# Editing a minibinder against a DinB family protein

The target is a DinB family protein from Exiguobacterium sp.

Target sequence: MYRTKQDFITDWETSSRGTLDVLRPVTDEALGQAIVPGHNSLGWIGWHVTTALGYFTNLLGFRLSALKSLTQPNEAATIADQYERYAGEILRAAEQFTDDYLLEEVDVHGTMKPRGAVLRMMMDHQTHHRGQMTVLLRQAGLPVPGVMVPTKEQMTK

Starting binder sequence: NKFLEQFSEKEQELAKKAVYNMIVYAFFFAGPGDENSETKKKLFLKALNYYKDKNPKVYEALKDLIENFDDVFELFDFFIDILD

Modelled complex:
């Protein structure tokens, strides 16, 4: 869990940049790319990662700016732009965190958890889906960024 | 917002929290691209159950609101108006 704002801010800056690096190569034509027919597509996962930030921050007790549509955007750039906006809103909110705020417990569907643990859950959730997206980018023939480690392509240059 | 006029200021604040919670809950569990109105409405109602014992008046009003909309997109627009 995160016990200090600076530990969270440092991780969030790195991780949100990595997630944005995976979102930016997505094209409108590739939004429908899925591992097999009937499973979550690249566009679905990208938008889920973005809107899930609203779910986790609501558990923490603060709101992100409202979405204006119930539907997934049909433009890949819109998904990436919205993620960048939400990442920035979270970073700005994190500047006001205190150690006591992070230790304070919140209700996660009947289980009490420190806010610092919920922030870890948010971080882990996006890391999980970001990994799924790198596989789908490769299936679509799109550039795959080296997020946590260099790609095979980067290592053989 | 006329829906909110039936409530005290404290009840209006709770209703807005419940509406926001329903939206983010449904996006998270159904996914943002699910066009199935019944799936989203079921998730709205599931999220609303948290408030059943906390404030039955707000709970029943929101439950009736959700059940009286046929179109989830119109319901969503109404939710956004409540949050404004």
């Amino acid at each position: 869990m995160y016990r200090t704002k600076q530990d969270f801010i440092t991780d969030w800056e790195t991780s949100s940049r990595g997630t944005l690096d995976v979102l930016r190569p997505v094209t409108d034509e590739a939004l429908g790319q899925a591992i097999v027919p009937g499973h979550n597509s690249l566009g679905w996962i990208g938008w889920h990662v973005t809107t899930a930030l609203g779910y986790f921050t609501n558990l923490l007790g603060f709101r992100l700016s409202a979405l204006k549509s119930l539907t997934q955007p049909n433009e890949a750039a819109t998904i990436a732009d919205q993620y960048e906006r939400y990442a920035g809103e979270i970073l700005r909110a994190a500047e006001q965190f205190t150690d006591d705020y992070l230790l304070e417990e919140v209700d996660v569907h009947g289980t009490m958890k420190p806010r610092g643990a919920v922030l870890r859950m948010m971080m882990d959730h996006q890391t999980h889906h970001r990994g799924q997206m790198t596989v789908l980018l490769r299936q679509a023939g799109l550039p795959v960024p080296g997020v946590m480690v260099p790609t095979k392509e980067q290592m053989t240059k | 917002n006329k829906f909110l006029e039936q409530f005290s200021e404290k009840e209006q604040e709770l209703a807005k929290k419940a509406v926001y919670n329903m939206i983010v809950y449904a996006f998270f569990f159904a996914g943002p691209g699910d066009e199935n109105s019944e799936t989203k409405k079921k998730l709205f109602l599931k999220a609303l159950n948290y408030y059943k014992d906390k404030n039955p008046k707000v709970y029943e009003a929101l439950k009736d609101l959700i059940e009286n909309f046929d179109d989830v997109f119109e319901l969503f627009d109404f939710f956004i108006d409540i949050l404004d």

All structures and binding outcomes here come from a model, and none has been measured.

## Trial 1

Problem: Is F29→L + F76→Y predicted to reduce binding relative to the template (the best binder so far, here the starting one)?

Solution: Yes, sharply. In the template, F29 rests against target Y55, and F76 against target S69 and L70. The variant has no reliable docked structure, so neither edit can be singled out.

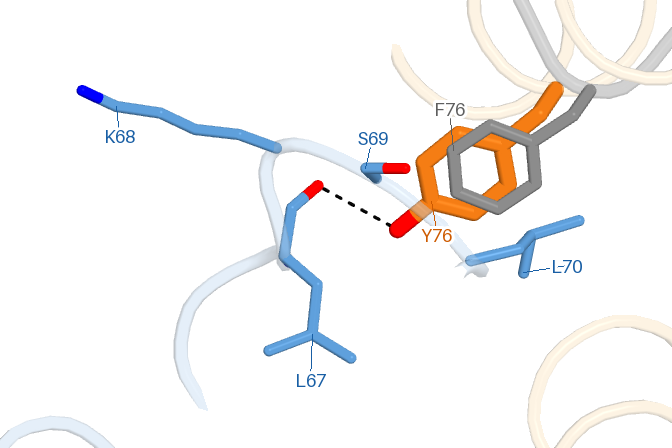
F76→Y beside target L67, K68, S69 and L70, with the old side chain gray, the new one orange and target residues blue. Here and below, any dashes link polar atoms that lie close in one sampled model; the discussion ignores those that don't recur across predictions.

## Trial 2

Problem: Does V24→L + P32→L weaken the modelled interaction?

Solution: Yes, greatly. Binder V24, in helix 2, fits against target G54, Y55 and N58, while the loop residue P32 meets target W44, W47 and H48. The model cannot place the variant with confidence. A longer leucine may crowd the site at 24, but that edit is not tested alone.

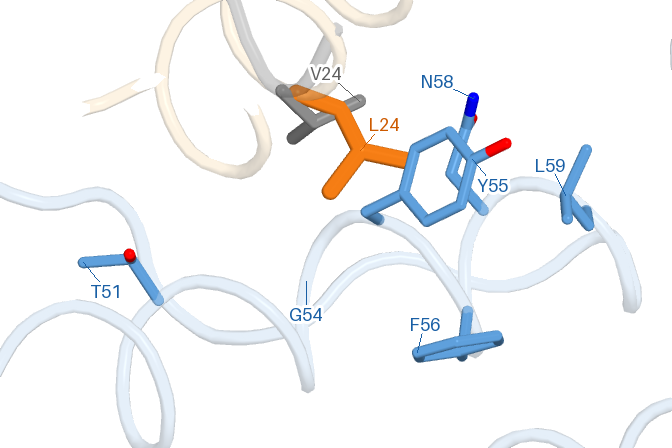
V24→L overlaid on the earlier pose, near target G54, Y55 and N58.

## Trial 3

Problem: Which is predicted to bind more tightly, the K16→Q variant or the template?

Solution: The template, by far. Binder K16 only grazes target R63, yet with glutamine there the model finds no convincing pose. So faint a contact does not explain the loss.

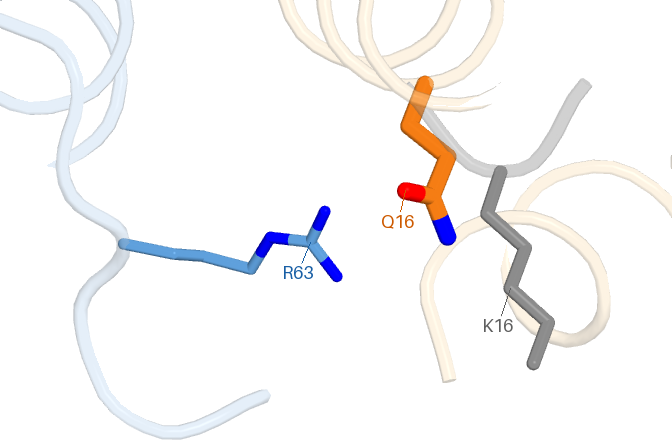
K16→Q near target R63.

## Trial 4

Problem: Does F28→Y + E35→W strengthen or weaken the predicted complex?

Solution: Neither, so the template stays. Binder Y28 keeps the ring's contacts with target H48, A52, Y55, F56 and H125, suggesting room for an added hydroxyl. Binder E35 has no stable partner, and its replacement only brushes target L70.

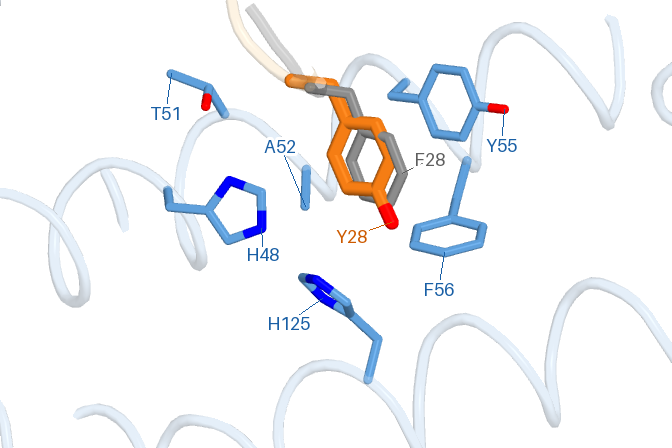
F28→Y among target H48, A52, Y55, F56 and H125.

## Trial 5

Problem: Is A30→P + F76→L expected to reduce binding?

Solution: Yes, severely. Binder A30 lightly touches target W44, and F76 covers target S69 and L70. The variant yields no trustworthy pose. Proline may constrain the loop and leucine may cover less surface than a ring, but their effects cannot be separated.

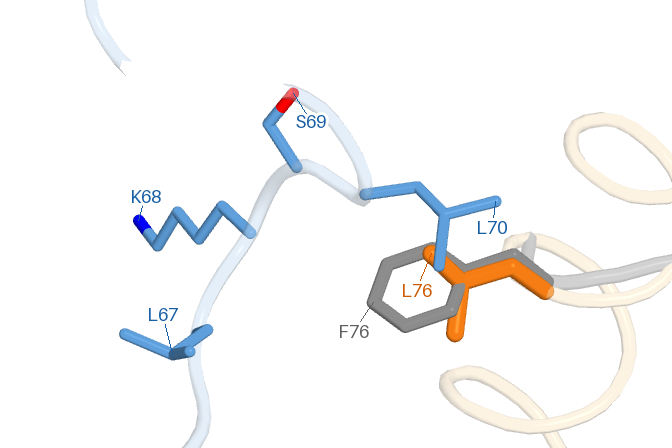
F76→L superimposed on the earlier pose, beside target S69 and L70.

## Trial 6

Problem: Does Y20→M weaken the computed interaction?

Solution: Yes, greatly, and the docking becomes uncertain. Binder Y20 lies against target N58 and R63 and hydrogen-bonds to the backbone of target L64. Methionine has neither a ring nor a hydroxyl, so it probably cannot replace this anchor.

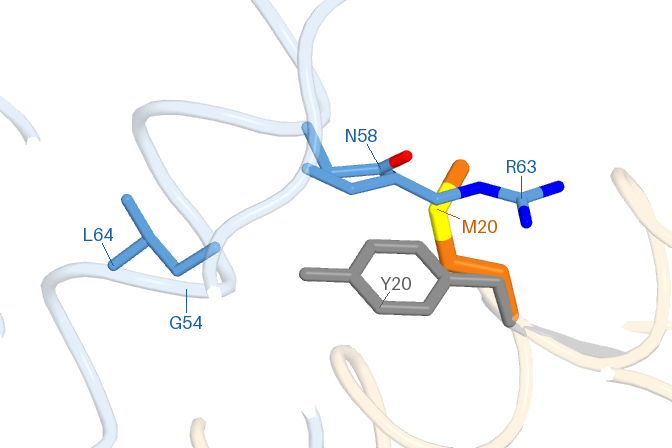
Y20→M overlaid on the earlier pose, near target N58, R63 and L64.

## Trial 7

Problem: Which is predicted to bind more tightly, the P32→V variant or the template?

Solution: Neither; they look equivalent, and the template stays. Binder V32 keeps target W44 and trades W47 and H48 for N40, while binder K40 loses target L70. The loop apparently does not require proline.

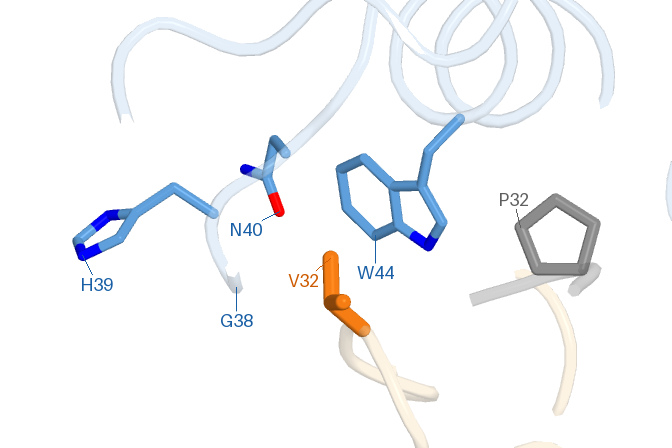
P32→V near target N40 and W44, with the old binder laid onto the new pose.

## Trial 8

Problem: Does K40→Y strengthen or weaken the modelled complex?

Solution: It strengthens it, and Y40 joins the template. This binder position, in helix 3, contacts target L70 both before and after. A broad aromatic ring likely suits that nonpolar side chain better than a flexible, charged lysine does.

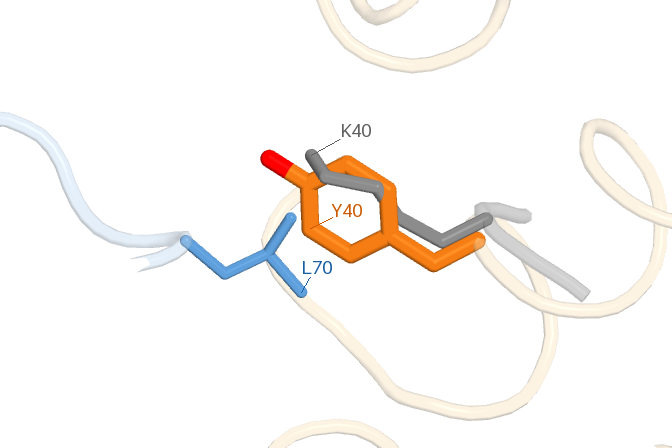
K40→Y beside target L70.

## Trial 9

Problem: Is F28→I predicted to reduce binding?

Solution: Yes, sharply. Binder I28 still meets target H48, A52 and Y55, and its backbone gains a hydrogen bond to H48, but it loses F56 and H125. The short, branched side chain seems unable to fill a pocket that accepts phenylalanine or tyrosine.

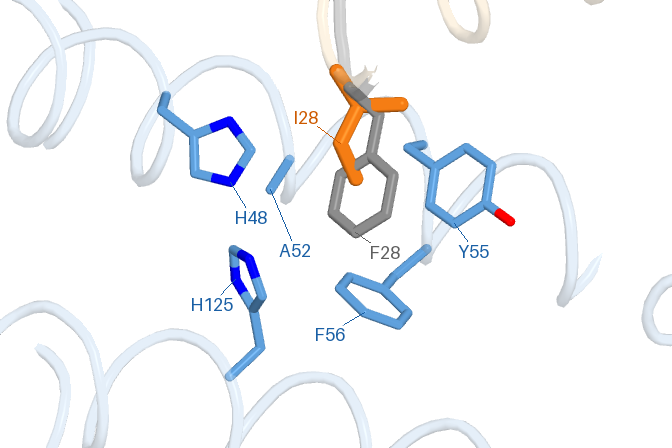
F28→I among target H48, A52, Y55, F56 and H125.

## Trial 10

Problem: Does F28→H + F76→I weaken the predicted interaction?

Solution: Yes, greatly. Binder H28 retains target H48, Y55 and H125 but loses A52 and F56. Binder I76 keeps only target L70, and binder V72 and F73 both slip off that leucine. Shrinking either ring could be responsible, though the loss of F56 echoes trial 9.

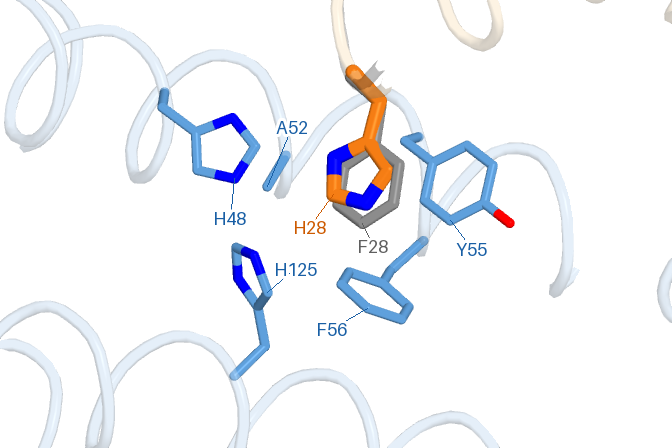
F28→H among target H48, A52, Y55, F56 and H125.

## Trial 11

Problem: Which is expected to bind more tightly, the Y20→E + L83→I variant or the template?

Solution: The template, by a wide margin. Binder E20 forms a salt bridge with target R63, and I83 turns a faint R63 contact into packing and a backbone hydrogen bond. However, position 20 loses target N58 and L64, binder V72 loses target L70, and binder F76 loses target S69. Given trial 6, the missing tyrosine is the likelier cause.

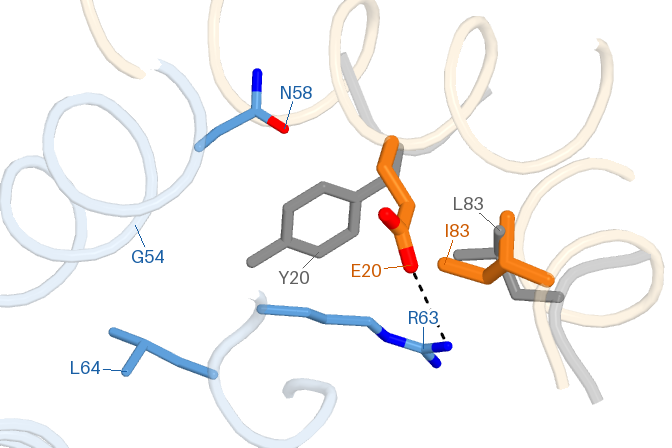
Y20→E + L83→I near target N58, R63 and L64.

## Trial 12

Problem: Does K17→D + P32→Q strengthen or weaken the computed complex?

Solution: It strengthens it, and both edits enter the template. Binder K17 has no stable partner, whereas D17 forms a salt bridge with target R63. Binder Q32 keeps proline's contact with target W44, adds N40, and hydrogen-bonds to S41 and the backbones of H39 and S41. Binder D84 also pairs with target K68. Both new side chains plausibly suit their polar neighbors, and neither can take sole credit.

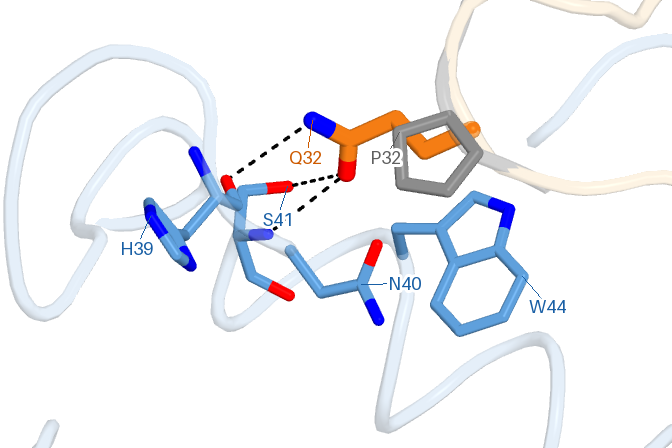
P32→Q beside target H39, N40, S41 and W44.

## Trial 13

Problem: Is V72→G + F73→Q predicted to reduce binding?

Solution: Yes. Binder V72 and F73, in helix 5, both press on target L70, while their replacements only skim that loop. Binder E35 also loses a hydrogen bond that it makes to target W44 in the template. Reduced nonpolar cover of L70 may be the cause, and glycine may also loosen the helix.

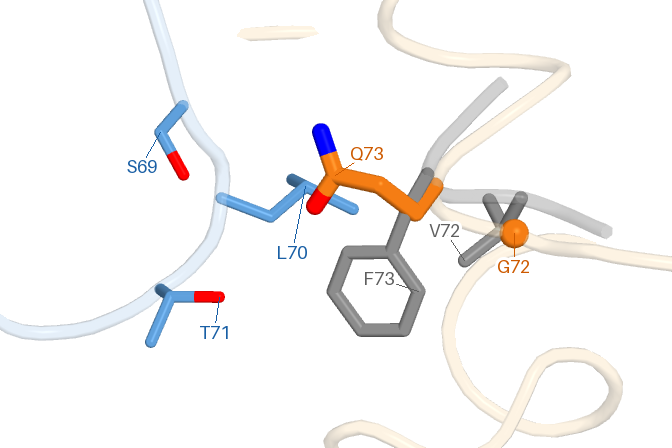
V72→G + F73→Q near target S69, L70 and T71.

## Trial 14

Problem: Does F73→V weaken the modelled interaction?

Solution: No, it is essentially unaffected, and the template stays. Binder V73 loses the ring's contact with target L70, and binder Q32 loses its bond to the target H39 backbone. The ring thus looks dispensable, which points to G72 or the polarity of Q73 in trial 13.

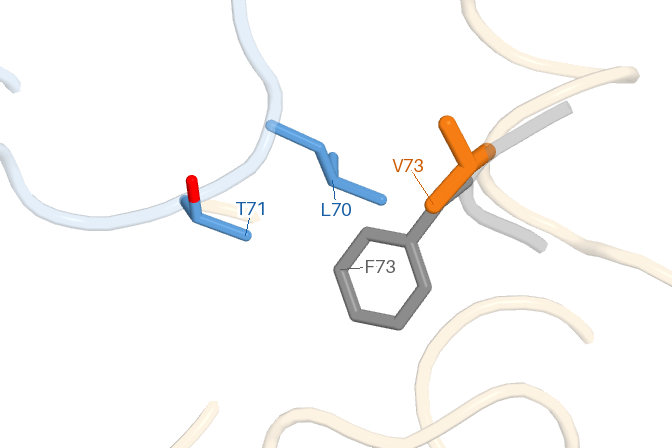
F73→V near target L70 and T71.

## Trial 15

Problem: Which is predicted to bind more tightly, the F76→Y variant or the template?

Solution: The variant, which becomes the template. Binder Y76 keeps the ring's contacts with target K68, S69 and L70, adds L67, and hydrogen-bonds to the L67 backbone. That bond seems to outweigh the lost salt bridge between binder D84 and target K68. The result casts suspicion on F29→L in trial 1, although the template has since changed.

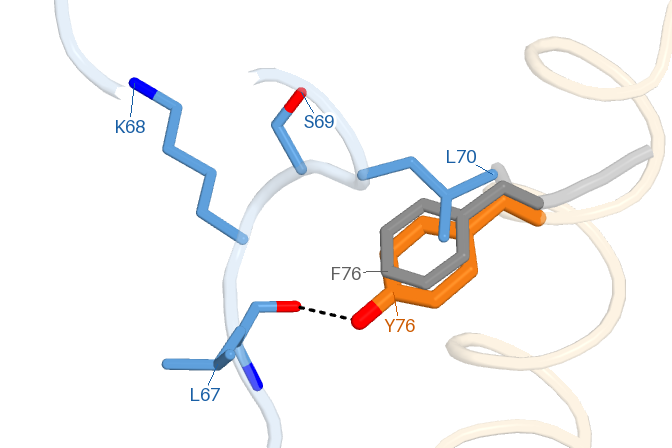
F76→Y beside target L67, K68, S69 and L70.

## Trial 16

Problem: Does A30→Y + Q32→K strengthen or weaken the predicted complex?

Solution: It weakens it. Binder Y30 meets target W44 more fully than alanine does, but K32 only brushes the target loop and makes none of glutamine's hydrogen bonds. Binder E35 also loses its bond to W44. The missing bonds are a plausible cause, though Y30 may contribute.

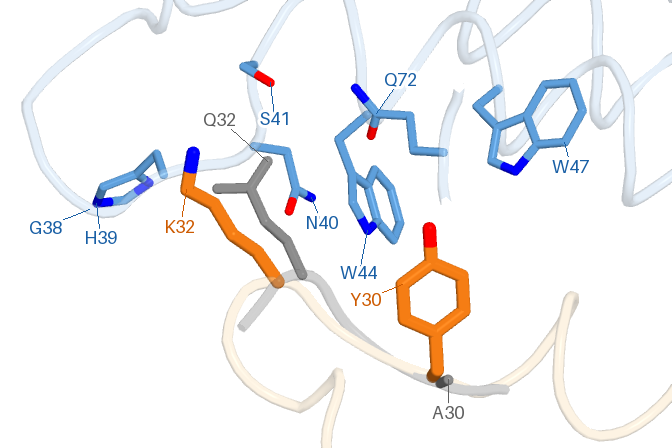
A30→Y + Q32→K near target H39, N40, S41 and W44.

## Trial 17

Problem: Is N49→E + Y50→K expected to reduce binding?

Solution: No, predicted binding holds, and the template stays. Binder N49 has no lasting target contact, Y50 just reaches target D107, and neither replacement finds a partner. Binder Q32 and E35 lose their bonds to target H39 and W44 respectively, at little apparent cost.

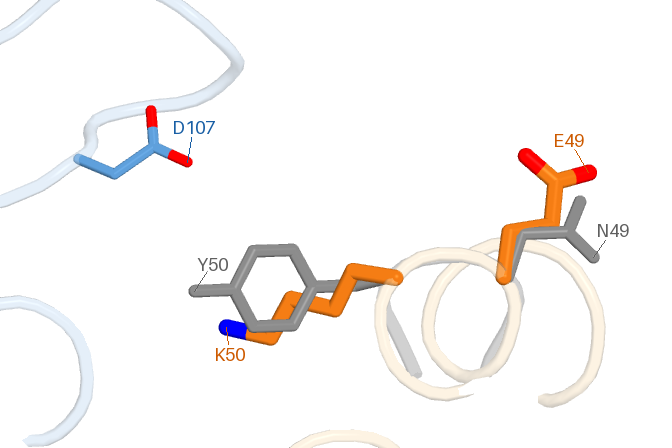
N49→E + Y50→K near target D107.

## What the predictions favor

The best design carries K17→D + P32→Q + K40→Y + F76→Y. Its modelled interface is confident, and it is predicted to bind far better than the starting binder.

Final binder sequence: NKFLEQFSEKEQELAKDAVYNMIVYAFFFAGQGDENSETYKKLFLKALNYYKDKNPKVYEALKDLIENFDDVFELYDFFIDILD

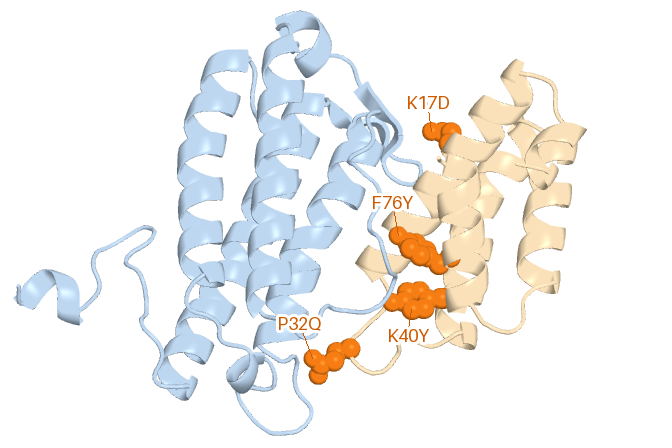
The final complex, with the target pale blue, the binder pale orange and the changed side chains as orange spheres.

Binder helix 2 carries the core of the interface. The predictions favor phenylalanine or tyrosine at 28, reaching target F56 and H125, and tyrosine at 20, bonded to the target L64 backbone. Binder N21, V24, Y25, F27 and F29 complete this face, though none is tested alone.

Around target L70, the predictions favor tyrosine at binder 40 and 76 and a nonpolar side chain at 72, while 73 accepts valine. Glutamine at binder 32 suits the target loop from H39 to S41. It arrives together with D17, whose salt bridge is not among the final design's steady contacts.

The edits to avoid are smaller side chains at 28, replacements for Y20, the unexplained K16→Q, and combinations that strip the cover from target L70 or the hydrogen bonds from binder Q32.